# Supplementary note: side-chain chemistry at a cyclophilin-type active face

## The site and its chemical problem

A binder for this surface must satisfy two kinds of chemistry at once: aromatic and proline-rich patches that favor nonpolar cover, and charged side chains between them that need partners. The target is a peptidylprolyl isomerase from the Terrabacteria group, an enzyme class that interconverts the cis and trans forms of proline peptide bonds. The binder is a 90-residue minibinder. Nothing here is measured in a laboratory: the structures are models, and each effect is called from a structure predictor's own confidence in the interface.

Target sequence: MCISTTKTYLAKISTTAGEIDVAMPAAQAPVTVNNFVVLAVNGYYTGLTFHRVDGTFVQGGDPQGDGRGGPGYTLPEEANTQPWTTDAVGMARFPGDGVNGSQFFILKADWPAPGPGKVVFNHFGTVLGGTTLVGQVKPGDRILGVIITVQ

Starting binder sequence: DLTFEVSKLLLEKLKKFFEKAGYKFIADDKVLEFKKDDESLVYDGDGNTFSFSIRVFGRDYKDSKTLKEGDDVTEAVEDILSKVLEAYIS

On the target, F57, F94, F105, W111, P112, P114 and P116 supply the nonpolar surface, while R52, D54, R68 and R93 supply charge. The binder meets them with helix 1, helix 2, and strand 5 with the loop before it. Each variant is compared with the template, the best design so far, which is at first the starting binder.

## Helix 1 and the loop before strand 5

The first variant is K20L/F57L. In the template, K20 on helix 1 packs on target T56 and A109, and F57 in the loop packs on H51, R52, D66 and G67. Compared with the template, K20L/F57L is predicted to enhance affinity for the target, and both replacements are carried forward. L20 keeps T56; L57 keeps R52 and gains a backbone hydrogen bond to R68. That bond may help, but side-chain contacts shrink at both positions, so the packing does not explain the gain, and the pair is not separated.

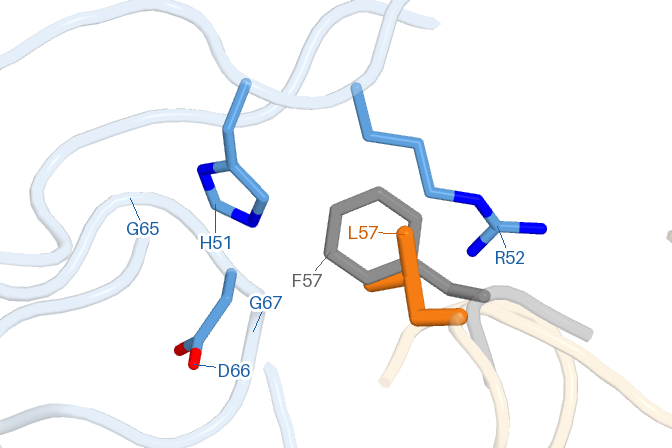
F57L in close-up, old side chain gray and new one orange, with target residues H51, R52, G65, D66 and G67 in blue. The close-ups each come from a single predicted structure, whose polar contacts are dashed; the description keeps to bonds found in a majority of the models.

A21V/E78S changes both helices. A21 packs on T56, and E78 on helix 2 packs on P114. Set against the template, the variant's predicted binding is far inferior, and the template stands. V21 touches D54 and T56, S78 has no steady contact, and the salt bridge from binder K36 to D54 disappears. Valine's extra bulk may be poorly accommodated at position 21.

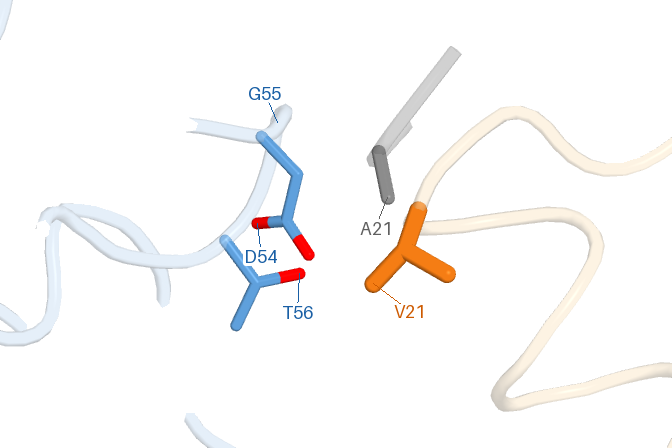
A21V in close-up, with target residues D54, G55 and T56.

L20P/T74D alters L20, which packs on T56, and T74 on helix 2, which has no steady target contact. Applied to this binder, the pair yields a looser predicted binder and is dropped. P20 only grazes G55 and T56, D74 still touches nothing steadily, and Y88 loses its hydrogen bond to T56. Proline fits poorly within a helix, a likely source of the loss.

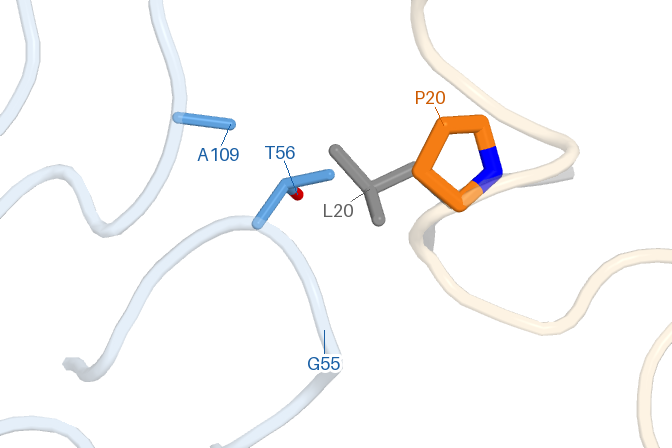
L20P in close-up, with target residues G55, T56 and A109.

## Helix 2 and strand 5

E78N/S82N places two amides on helix 2, where E78 packs on P114 and S82 on V119. Compared with the template, the variant is predicted to preserve affinity for the target; it is not carried forward. N78 packs on A113 and P114, while N82 hydrogen-bonds to W111 and packs on G117. Binder E86 loses its salt bridge with R93, a loss the new polar contact may offset.

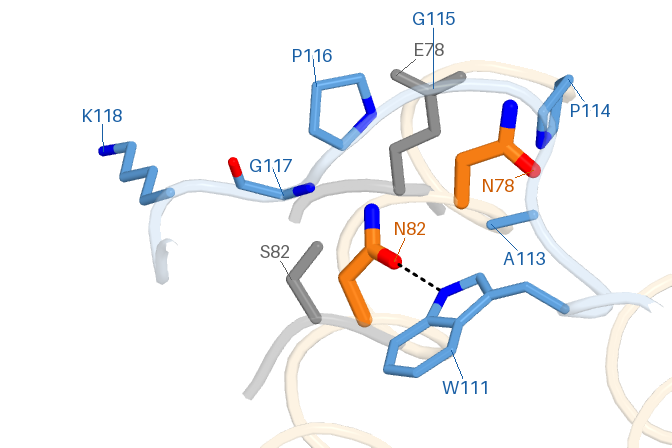
S82N and E78N in close-up, with target residues W111, A113, P114, G115, P116, G117 and K118.

R59D/Y88I acts on two polar anchors. R59 on strand 5 packs on R68 and F94 and forms a salt bridge with D97, despite the like charge of R68 nearby. Y88 packs on R52 and F57 and hydrogen-bonds to D54 and T56, with a further backbone hydrogen bond to R52. Against the template, the variant's predicted binding is inferior, and the template is kept. D59 pairs with R68 instead; I88 keeps the backbone bond and F57. Isoleucine has no hydroxyl to replace tyrosine's hydrogen bonds, which may contribute.

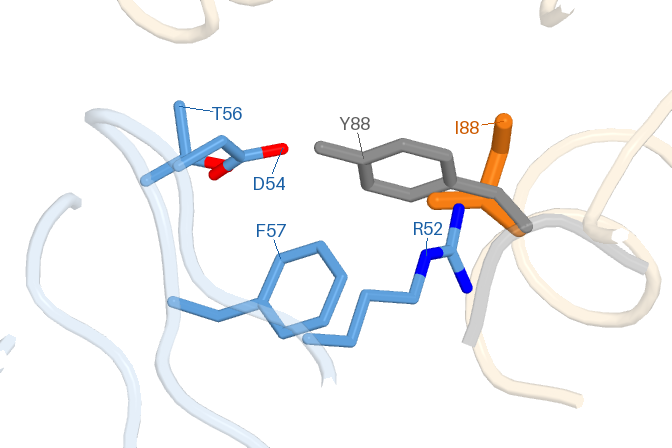
Y88I in close-up, with target residues R52, D54, T56 and F57.

## Helix 1 and its neighbors

L20S/K36F replaces L20, which packs on T56, and K36 on strand 2, which forms a salt bridge with D54. Applied to this binder, the pair yields a much looser predicted binder and is set aside. S20 only brushes A109, and F36 packs on D54 without a charge to offer it. Binder R59, Y61 and E86 all leave F94. This loss of nonpolar cover may matter, though the contacts do not show which replacement causes it.

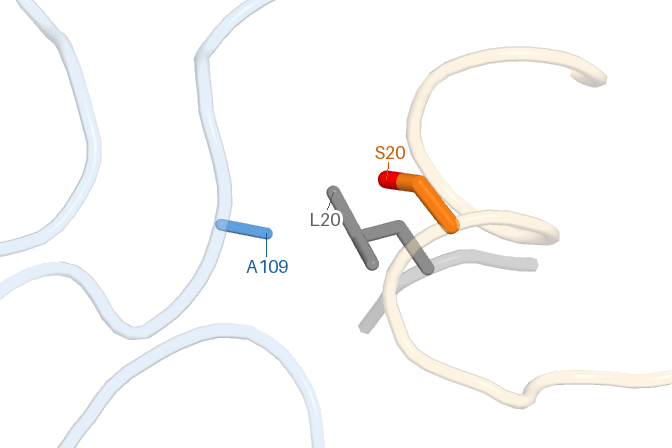
L20S in close-up, the old binder laid onto the new pose, with target residue A109.

A21W/L85F introduces two aromatic rings, at A21, which packs on T56, and at L85 on helix 2, which packs on W111. Compared with the template, the variant is predicted to reduce affinity for the target and is not adopted. W21 reaches T56 and W111, and F85 reaches W111, P116 and F121, yet the salt bridges K36 to D54 and E39 to R52 are lost. Tryptophan's size at position 21 may be the difficulty.

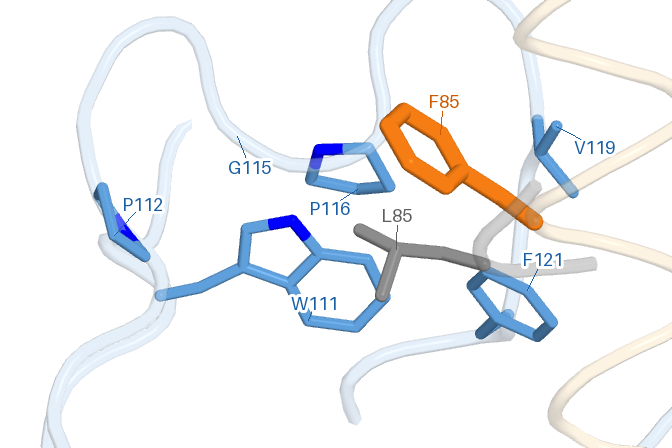
L85F in close-up, with target residues W111, P112, G115, P116, V119 and F121.

R59Y/S90D returns to the strand 5 arginine, with its D97 salt bridge and its packing on R68 and F94, and adds S90 near the C-terminus, which packs on F94 and makes a backbone hydrogen bond to Q59. The variant's predicted binding is far inferior to the template's, and the template stays. Y59 packs only on R68; D90 keeps its earlier contacts and adds P95. Tyrosine cannot supply the positive charge that D97 pairs with, a plausible part of the loss.

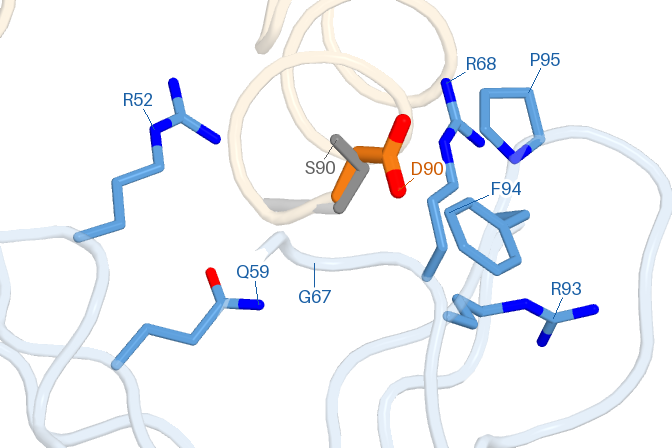
S90D in close-up, with target residues R52, Q59, G67, R68, R93, F94 and P95.

F17M/E86Q touches both helices. F17 packs on T56, W111 and P112; E86 packs on R93, F94, P95 and V119 and forms a salt bridge with R93. Applied to this binder, the pair yields a much looser predicted binder and is rejected. M17 retains only P112, and Q86 only P95 and V119. Losing the R93 salt bridge seems an incomplete explanation, since E78N/S82N loses it too without predicted cost; the missing aromatic ring at position 17 may weigh more.

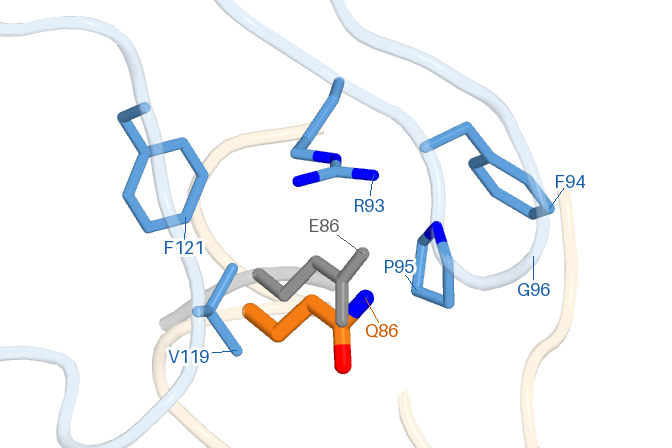
E86Q in close-up, with target residues R93, F94, P95, G96, V119 and F121.

## The outer face of helix 2

E78F/L85F again puts phenylalanine at L85, which packs on W111, now alongside E78, which packs on P114. Compared with the template, the variant is predicted to preserve affinity for the target, and the template is unchanged. F78 keeps P114, and F85 covers W111, P112 and P116. The K36 and E39 salt bridges are lost here as well, so added nonpolar cover may compensate.

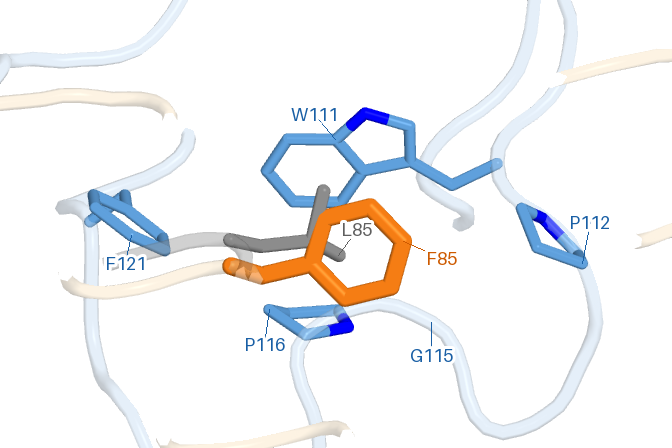
L85F in close-up, with target residues W111, P112, G115 and P116, and F121.

Y23F/S82N pairs a loop residue that only grazes R52 with S82, which packs on V119. Against the template, the variant's predicted binding is superior, and F23 and N82 join the template. F23 has no steady contact. N82 hydrogen-bonds to W111 and to the backbone of G115 and P116, and packs on P116. Asparagine's amide suits this polar backbone, a likely contribution, though Y23F is never tested apart from it.

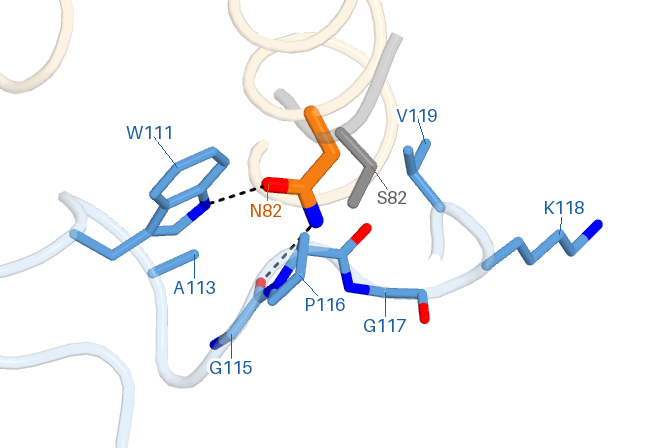
S82N in close-up, with target residues W111, A113, G115, P116, G117, K118 and V119.

A21K/E78M starts from A21 packing on D54 and E78 on A113 and P114. Applied to this binder, the pair yields a much looser predicted binder and is discarded. K21 gains a salt bridge with D54 and a hydrogen bond to T56, while M78 keeps A113. E39 loses its salt bridge with R52, and L57 its backbone bond to R68. The new polar contacts do not explain the decline; lysine's bulk at position 21 is one possibility.

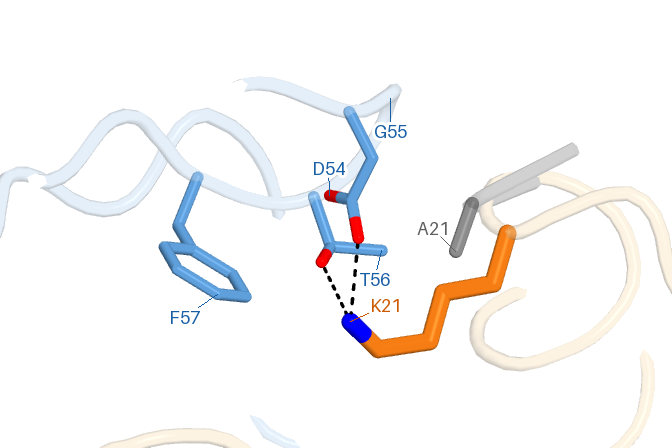
A21K in close-up, with target residues D54, G55, T56 and F57.

K36P/E78R changes K36, now barely in reach of D54, and E78, which packs on A113 and P114. Compared with the template, the variant is predicted to reduce affinity greatly, and it goes no further. The model cannot place it on the target with confidence, so no new contacts can be read. Proline often disrupts a strand's hydrogen bonding, which may be relevant at position 36.

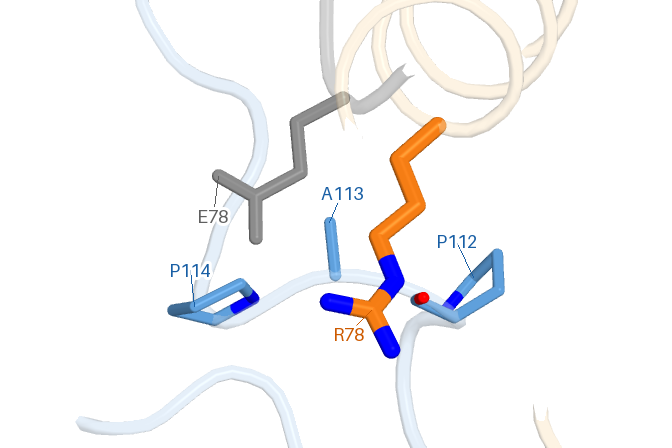
E78R in close-up, the variant laid onto the earlier design's pose, with target residues P112, A113 and P114.

## The loop, strand 5 and helix 2 together

L57I/N82K changes L57, which packs on R52 and makes a backbone hydrogen bond to R68, and N82, with its hydrogen bonds to W111 and the backbone of G115 and P116. The variant's predicted binding is inferior to the template's, and the template remains. I57 keeps R52 but not the bond to R68. K82 packs on K118 and V119 and lies near R93, where like charges probably repel.

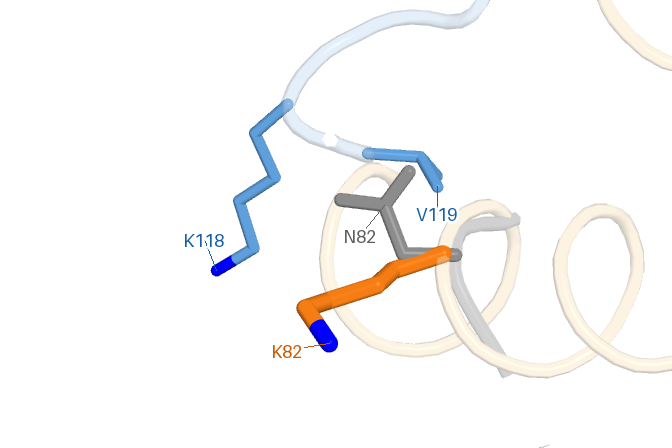
N82K in close-up, the old binder laid onto the new pose, with target residues K118 and V119.

L57F/G58P alters L57, with the same two contacts, and G58, which only grazes R68. Applied to this binder, the pair yields a looser predicted binder and is not retained. F57 has no steady contact, P58 packs on R68, and R59 no longer does. Proline's rigid backbone may disturb the loop.

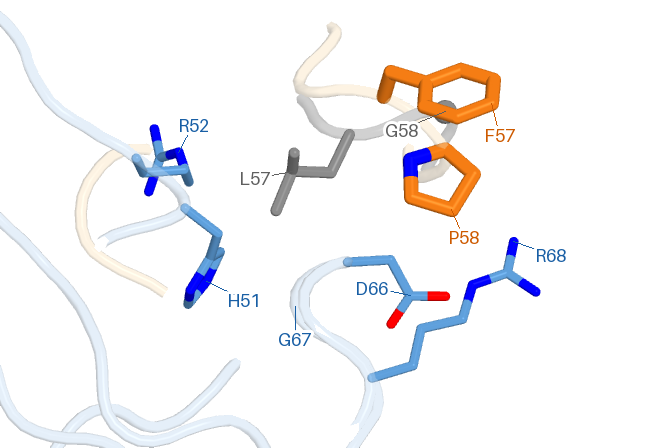
L57F and G58P in close-up, with target residues H51, R52, D66, G67 and R68.

N48L/E78N combines N48, a loop residue without steady target contact, with E78, which packs on A113 and P114. Compared with the template, the variant is predicted to preserve affinity for the target; the template is kept. L48 still touches nothing steadily, and N78 holds A113 alone. Position 78 may simply contribute little.

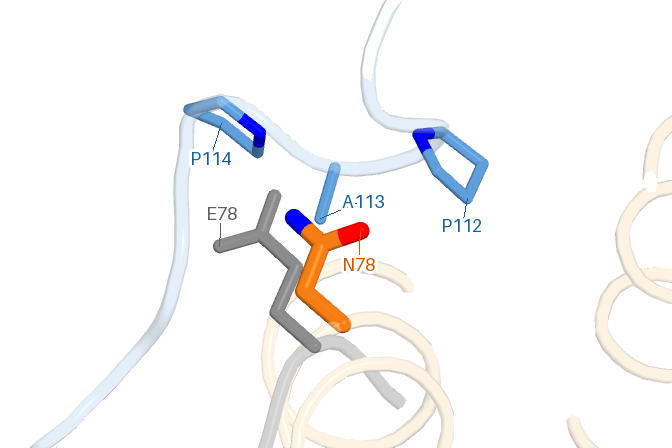
E78N in close-up, with target residues P112, A113 and P114.

Y61D/L85Y replaces Y61 on strand 5, which packs on F94 and P95, and L85, which packs on W111 and P112. Against the template, the variant's predicted binding is inferior, and it is not adopted. D61 barely meets P95; Y85 packs on W111 and P116, while N82 loses its hydrogen bonds to W111 and G115. A small, charged aspartate is a poor substitute for an aromatic ring over F94 and P95.

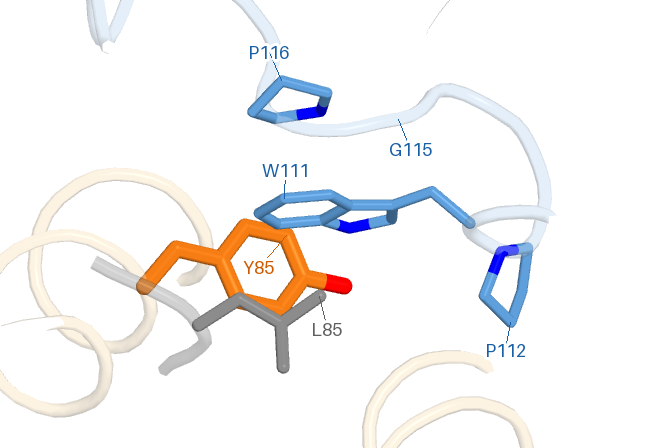
L85Y in close-up, with target residues W111, P112, G115 and P116.

The best design overall is therefore the Y23F/S82N variant, which also carries K20L and F57L. It is predicted to bind far better than the starting binder.

Final binder sequence: DLTFEVSKLLLEKLKKFFELAGFKFIADDKVLEFKKDDESLVYDGDGNTFSFSIRVLGRDYKDSKTLKEGDDVTEAVEDILNKVLEAYIS

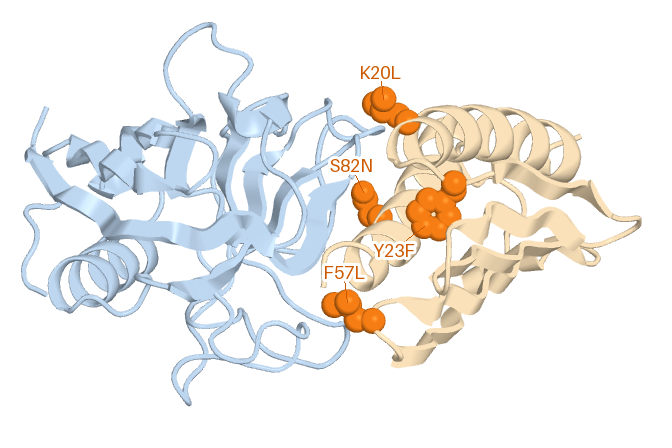
The whole final complex, target pale blue and binder pale orange, with side chains that differ from the start as orange spheres.

## What this target wants from a binder

The predictions favor nonpolar cover over T56, W111 and P112, supplied by F17, L20, L81 and L85. At position 85, leucine is the safe choice; phenylalanine is tolerated in one pairing but not in another. Position 21 favors alanine: valine, tryptophan and lysine all appear in losing pairs, which suggests limited room.

Around the charged patch, the predictions favor leucine at position 57, a tyrosine at 88 that can hydrogen-bond to D54, and an arginine at 59, since neither aspartate nor tyrosine serves there. Y61 suits F94 and P95. Asparagine at 82 suits W111 and the backbone of G115 and P116, where lysine brings unwanted positive charge. Position 78 is more permissive, accepting asparagine or phenylalanine in some pairings.

What to avoid is proline within helix 1, strand 2 or the loop at 58, and bulk at position 21. Because the replacements came in pairs, these remain inferences about positions, not isolated effects.